# A nanobody against a DUF739 family protein

A tyrosine on a helix supplies the only aromatic ring in this site on a DUF739 family protein. Its neighbors include arginines, isoleucines and a short glycine–asparagine stretch of loop.

Target sequence, possibly a single domain: MVQDMEFNYAQLRGFIIEHFGNIRNFSKFLGIGTTAVYERLGNKVPFTQREIDKVANQAIDRPLTADEVSALFFTHKVRKTV

Starting nanobody: QVQLVESGGGLVQAGGSLRLSCAASGSGFRILDVGWYRQAPGKQRELVAVIFPDGSTLYADSVEGRSTISSDNAKNTVYLQLSSLKPEDTAVYYCNADVADLEGEGDDGDYWGQGTQVTVSS

Here is the predicted structure of the unmutated complex.
């Protein structure tokens, strides 16, 4: 089980498919390996500030708003219940 | 090399169900995300569903609540269960897999199957 401060990347996954088509294209965009992207999406390794900034400013033909960045990268997982 | 083979298509009455299969074969690869897409005559290919390596799923609005994507890692096979089928679901269904080989590289590391026809009669 991962800790409470883990992020819910459901919206980022949808954004990736919509704008990049697949995770491999997104990994090329970020300049990191495909495995490294899956580790980030699985909360094993955090996205770096540079990676988040690149998405926020370069993924589409406009900068993302702060709310959009928050939704993509900083949506927290709901509290686990037994 | 990786080959993807879809199966499970066919003719079904509206309201019926089908399970599509996408089997991956070959060596020297690891399957990452797998997506199902469909293309009706005269239309652009559209996403149906995606399953990610961690088991997370994403569904197009047009099939949400009527489809389930799942995987059997032991068989390198991904399934798309379609239920409550409508005539507008008639299309060729393709699977697309992103795969990692040694080092996880390749400019075009995604593969497509040849498709399986689904026809829903009214």
């Amino acid at each position: 089980m991962v800790q409470d401060m883990e992020f819910n990347y459901a919206q980022l996954r949808g954004f990736i498919i919509e704008h990049f088509g697949n995770i491999r294209n997104f990994s090329k965009f970020l300049g990191i390996g495909t495995t490294a992207v899956y580790e980030r999406l699985g909360n094993k390794v955090p996205f770096t500030q540079r990676e988040i900034d690149k998405v926020a400013n370069q993924a589409i033909d406009r900068p993302l708003t702060a709310d959009e960045v928050s939704a993509l990268f900083f949506t927290h997982k709901v509290r686990k219940t037994v | 090399q990786v080959q993807l083979v879809e199966s499970g298509g066919g003719l079904v009455q509206a309201g019926g169900s089908l399970r599509l299969s996408c089997a991956a074969s070959g060596s020297g690869f690891r399957i990452l995300d797998v997506g199902w897409y469909r293309q009706a005559p005269g239309k652009q290919r559209e996403l149906v569903a995606v399953i990610f390596p961690d088991g997370s799923t994403l569904y197009a609005d047009s099939v949400e609540g009527r489809s389930t994507i799942s995987s059997d890692n032991a068989k390198n096979t991904v399934y798309l269960q379609l239920s409550s089928l409508k005539p507008e679901d008639t299309a060729v269904y393709y699977c697309n897999a992103d795969v990692a080989d040694l080092e996880g590289e390749g400019d075009d590391g995604d593969y497509w199957g040849q498709g399986t026809q689904v026809t829903v009669s009214s």

Residues are numbered sequentially along each chain, not by an antibody scheme. All structures and binding outcomes here are computational predictions, and none has been measured by experiment. Each mutant is made from, and compared with, the best design so far, called the incumbent. The first incumbent is the starting nanobody, which has no reliably modeled binding mode.

## L32V

L32V, in CDR1, is expected to reduce affinity. Valine is shorter than leucine and branches nearer the backbone, but neither design settles convincingly on the target, so contacts cannot explain the loss.

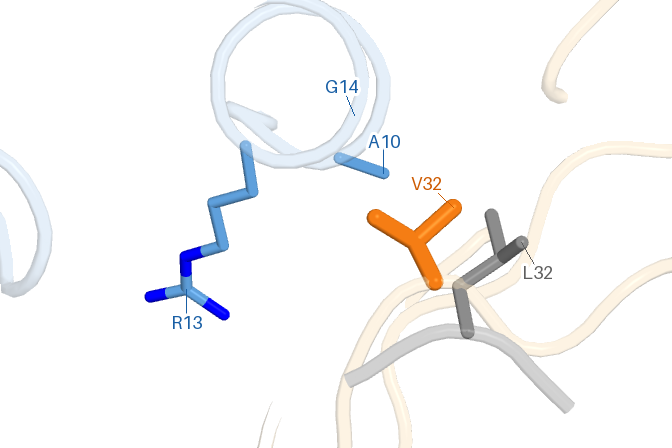
L32V near target A10, R13 and G14, with the old binder laid onto the new pose (old side chain gray, new orange, target residues blue). Here and below, any dashes link polar atoms that lie close in one sampled model; a bond that most other predictions lack is treated as absent in the text.

## L32H

Histidine at the same position, L32H, is also predicted to be deleterious. The polar ring leaves the binding mode unresolved, and the starting design remains the incumbent.

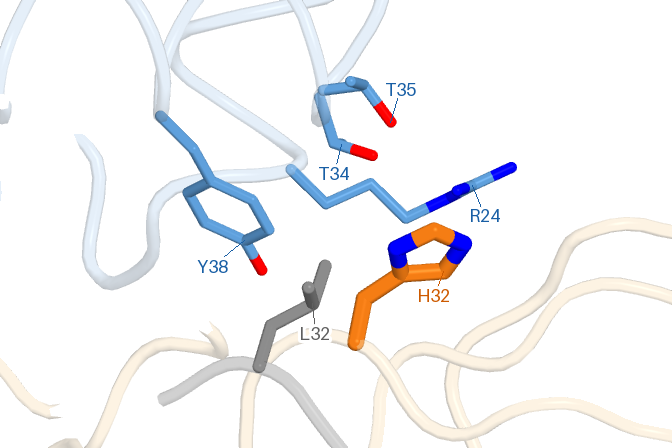
L32H with target R24, T34, T35 and Y38.

## P53K

The CDR2 mutation P53K is expected to enhance affinity greatly. A defined complex now appears, in which binder K53 lies against target Y38 and hydrogen-bonds to it through the binder's backbone. Replacing proline frees a backbone NH and relaxes the loop's geometry, which may matter more than lysine's charge. This mutant becomes the incumbent.

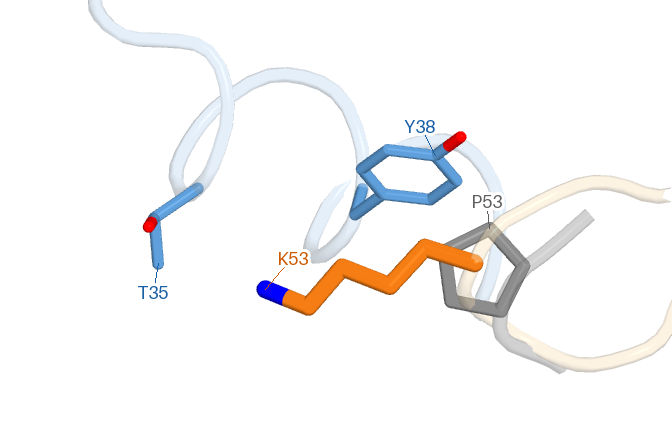
P53K with target T35 and Y38.

## F52Y and S56Q

Together, F52Y and S56Q are predicted to be strongly deleterious. In the incumbent's CDR2, F52 nestles among target R13, I17, I23 and Y38, while S56 touches and hydrogen-bonds to target R13. The mutant has no dependable placement, and this pair alone cannot show which mutation is responsible.

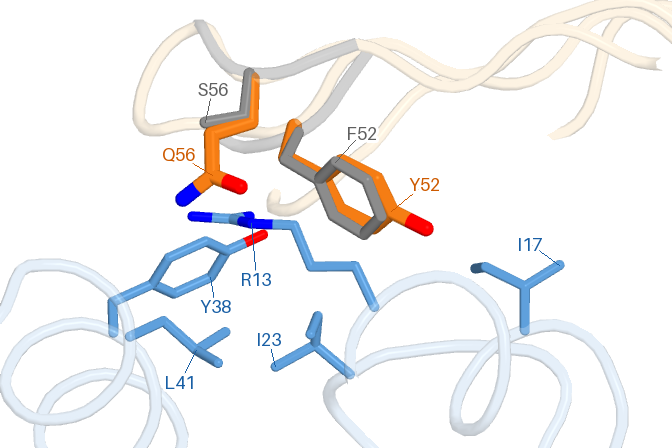
F52Y and S56Q laid onto the earlier pose, with target R13, I17, I23, Y38 and L41.

## S56R

S56R is expected to reduce affinity sharply. Serine's hydrogen bond to target R13 gives way to an uncertain binding mode. A long, positive side chain beside a target arginine plausibly causes repulsion.

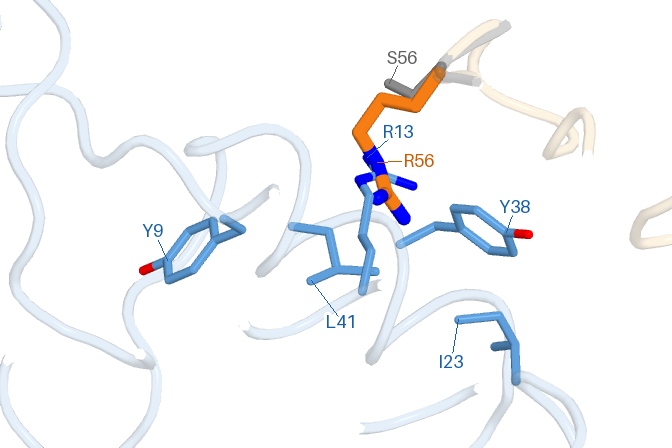
S56R laid onto the earlier pose, with target Y9, R13, I23, Y38 and L41.

## F52Y

On its own, F52Y is predicted to be highly deleterious, so it could account for the earlier double mutant's loss. Adding just a hydroxyl leaves the complex ill-defined. The likely reason is that the ring's snug setting by target I17 and I23 offers that group neither room nor a polar partner.

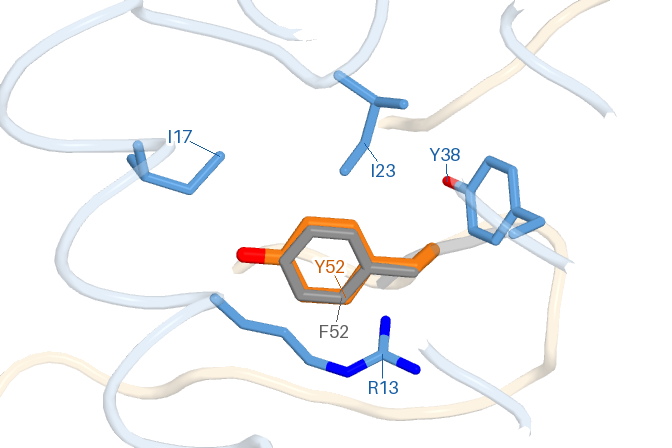
F52Y laid onto the earlier pose, with target R13, I17, I23 and Y38.

## R30L

R30L, in CDR1, is predicted to be neutral. Neither arginine nor leucine keeps a consistent contact with the target, which fits the indifference to charge. The incumbent retains R30.

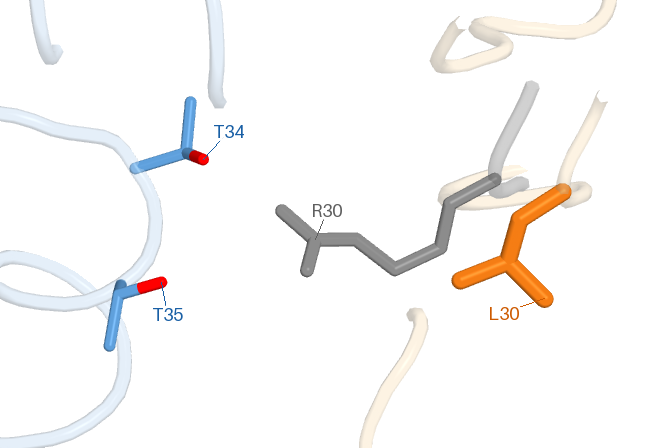
R30L with target T34 and T35.

## D98G and A100M

A large reduction in affinity is expected from the CDR3 pair D98G and A100M. Binder D98 rests against target N22 and R24, forming a salt bridge with R24 and a hydrogen bond to its backbone, whereas binder A100 only grazes R24. The mutant cannot be placed reliably. Losing the carboxylate is the natural suspect, though methionine may contribute.

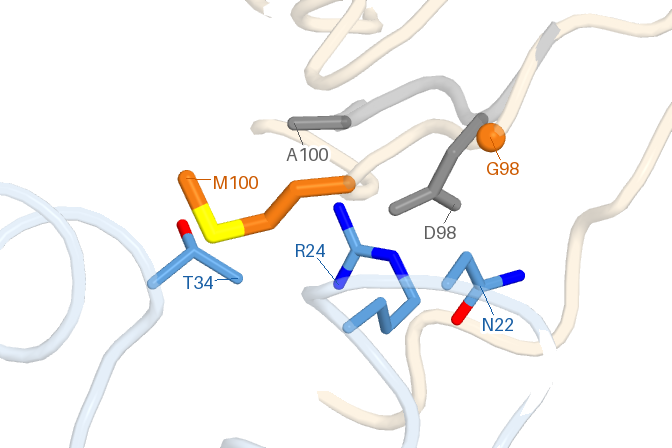
D98G and A100M laid onto the earlier pose, with target N22, R24 and T34.

## L32P

L32P is predicted to be severely deleterious. Binder L32 only brushes target R24, T34 and Y38, yet the binding mode becomes uncertain without it. Such light contacts explain little. Since valine and histidine also fared worse in the starting design, leucine may help to shape CDR1.

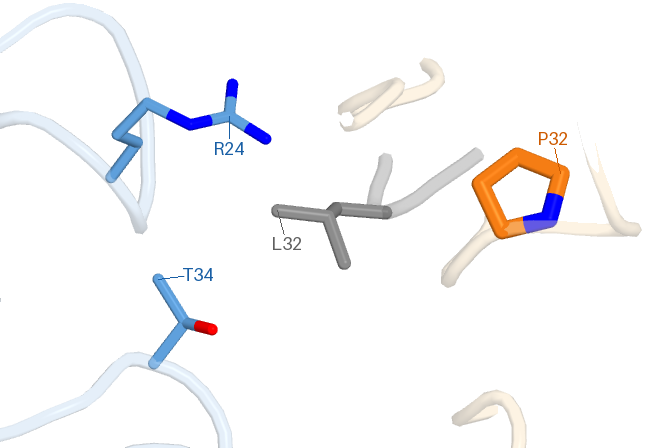
L32P with target R24 and T34.

## F52L

F52L is expected to reduce affinity substantially. Leucine preserves hydrophobicity, but no clear complex replaces the one in which phenylalanine meets target R13, I17, I23 and Y38. Taken with F52Y, this suggests that the position needs a flat, wholly nonpolar ring.

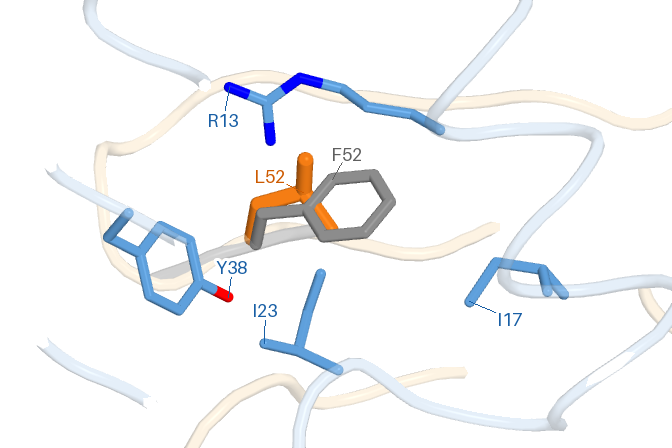
F52L laid onto the earlier pose, with target R13, I17, I23 and Y38.

## D98T

The single mutation D98T is predicted to be strongly deleterious. Threonine can hydrogen-bond but cannot reproduce aspartate's salt bridge with target R24, and the mutant's placement is unreliable. This supports a need for negative charge here, although aspartate's shape may also count.

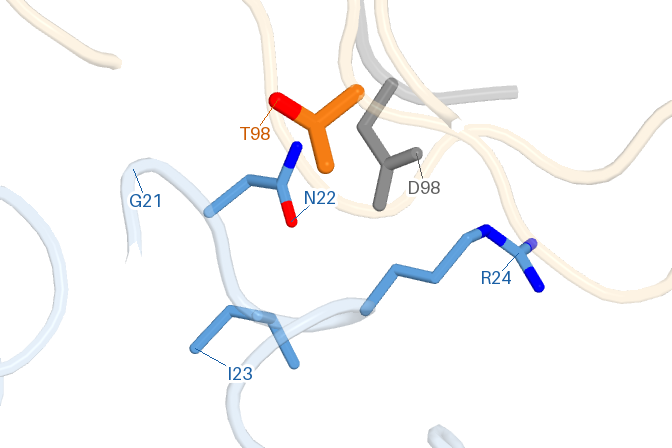
D98T laid onto the earlier pose, with target G21, N22, I23 and R24.

## S56L and A100Q

Combining S56L with A100Q is expected to enhance affinity. Binder L56 gives up serine's hydrogen bond but still lies against target R13, and Q100 has no lasting contact where alanine grazed target R24. Nonpolar packing along the arginine could explain the gain, but neither mutation is tested alone. Both pass into the new incumbent.

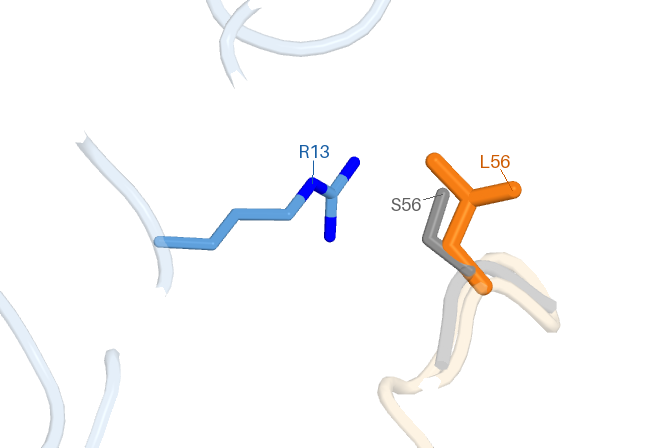
S56L with target R13.

## F52Y and L58K

F52Y paired with L58K is predicted to be highly deleterious. The mutations replace the ring seated by target I17 and I23 and the CDR2 leucine lying on target G14, and the complex loses definition. Because F52Y alone already carries a large predicted penalty, the effect of L58K remains unknown.

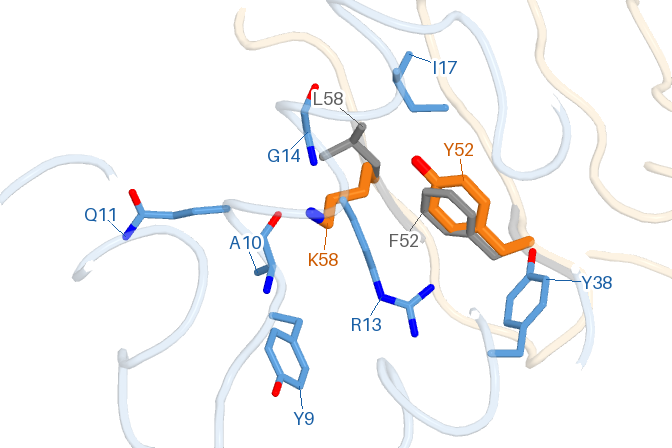
F52Y and L58K laid onto the earlier pose, with target Y9, A10, Q11, R13, G14, I17 and Y38.

## L56F

L56F is predicted to be beneficial. Phenylalanine keeps leucine's contact with target R13 and also reaches target A10. The broader ring probably covers more of this helix, and aromatic faces pair well with arginine. The mutant takes over as incumbent.

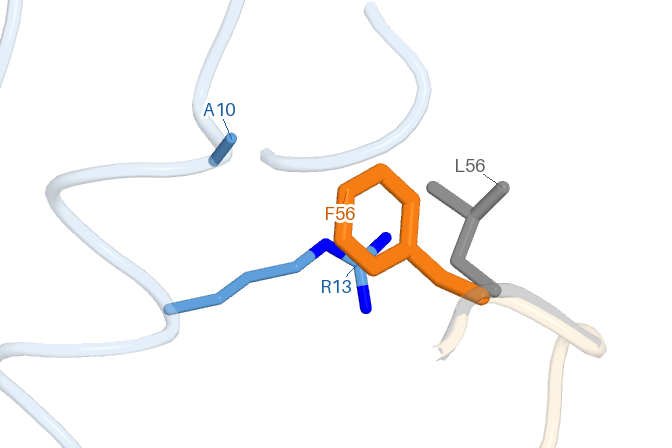
L56F with target A10 and R13.

## D108Q

D108Q, in CDR3, is expected to leave affinity essentially unchanged. Glutamine still lies against target R24 but loses aspartate's salt bridge. That bridge seems dispensable, perhaps because binder D98 already pairs with the same arginine. The incumbent keeps D108.

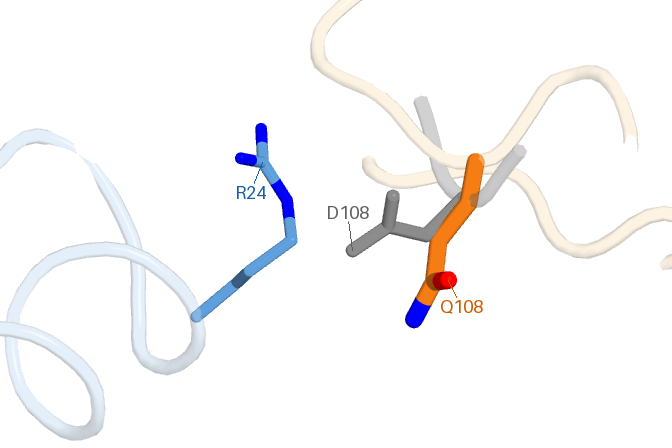
D108Q with target R24.

## E103D

Shortening a CDR3 acid through E103D is predicted to be neutral. Neither side chain engages the target persistently, and the mutation is not carried forward.

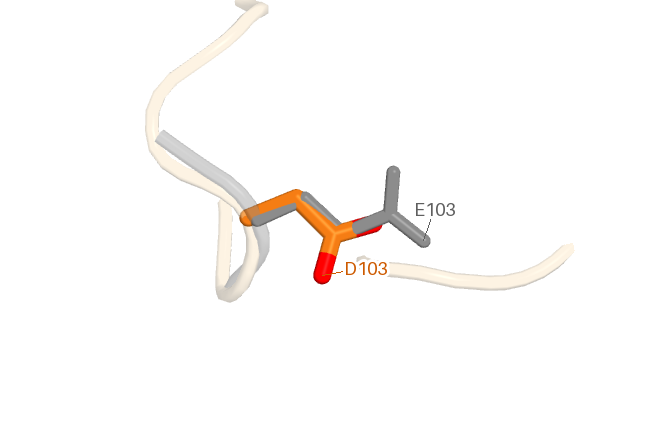
E103D, with no target residue close enough to be drawn.

## What the target wants

The best design carries P53K, S56F (by way of leucine) and A100Q. It is expected to bind far more strongly than the starting nanobody, although its modeled interface is only moderately certain.

Final sequence: QVQLVESGGGLVQAGGSLRLSCAASGSGFRILDVGWYRQAPGKQRELVAVIFKDGFTLYADSVEGRSTISSDNAKNTVYLQLSSLKPEDTAVYYCNADVQDLEGEGDDGDYWGQGTQVTVSS

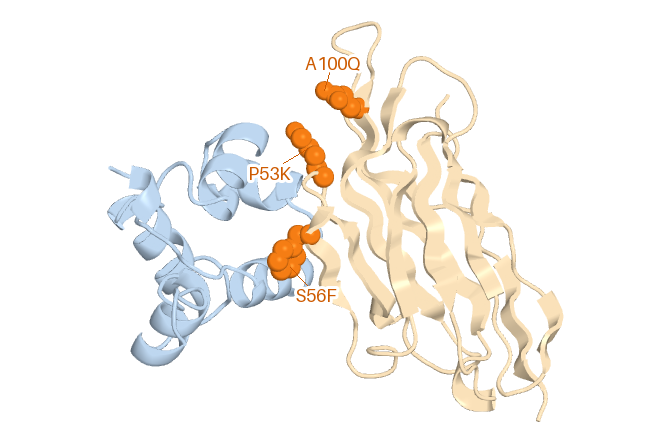
The final complex, with the target pale blue, the binder pale orange and side chains that differ from the start as orange spheres.

CDR2 carries much of the interface. Binder F52 sits among target R13, I17, I23 and Y38, with V50 and framework L47 also covering I17. Target R13 is flanked by binder F56 and L58 and forms a salt bridge with D54. Target Y38 hydrogen-bonds to binder D33 and the backbone of K53, while target R24 pairs with binder D98 and D108. Of these binder positions, 33, 47, 50 and 54 are never varied, so their preferences are untested.

The predictions favor phenylalanine at binder position 52, lysine over proline at 53, a large nonpolar or preferably aromatic side chain at 56, aspartate at 98 and leucine at 32. They tolerate the changes tried at 30, 103 and 108. They disfavor adding a hydroxyl or losing the ring at 52, placing arginine at 56 beside target R13, and removing the carboxylate at 98 that faces target R24.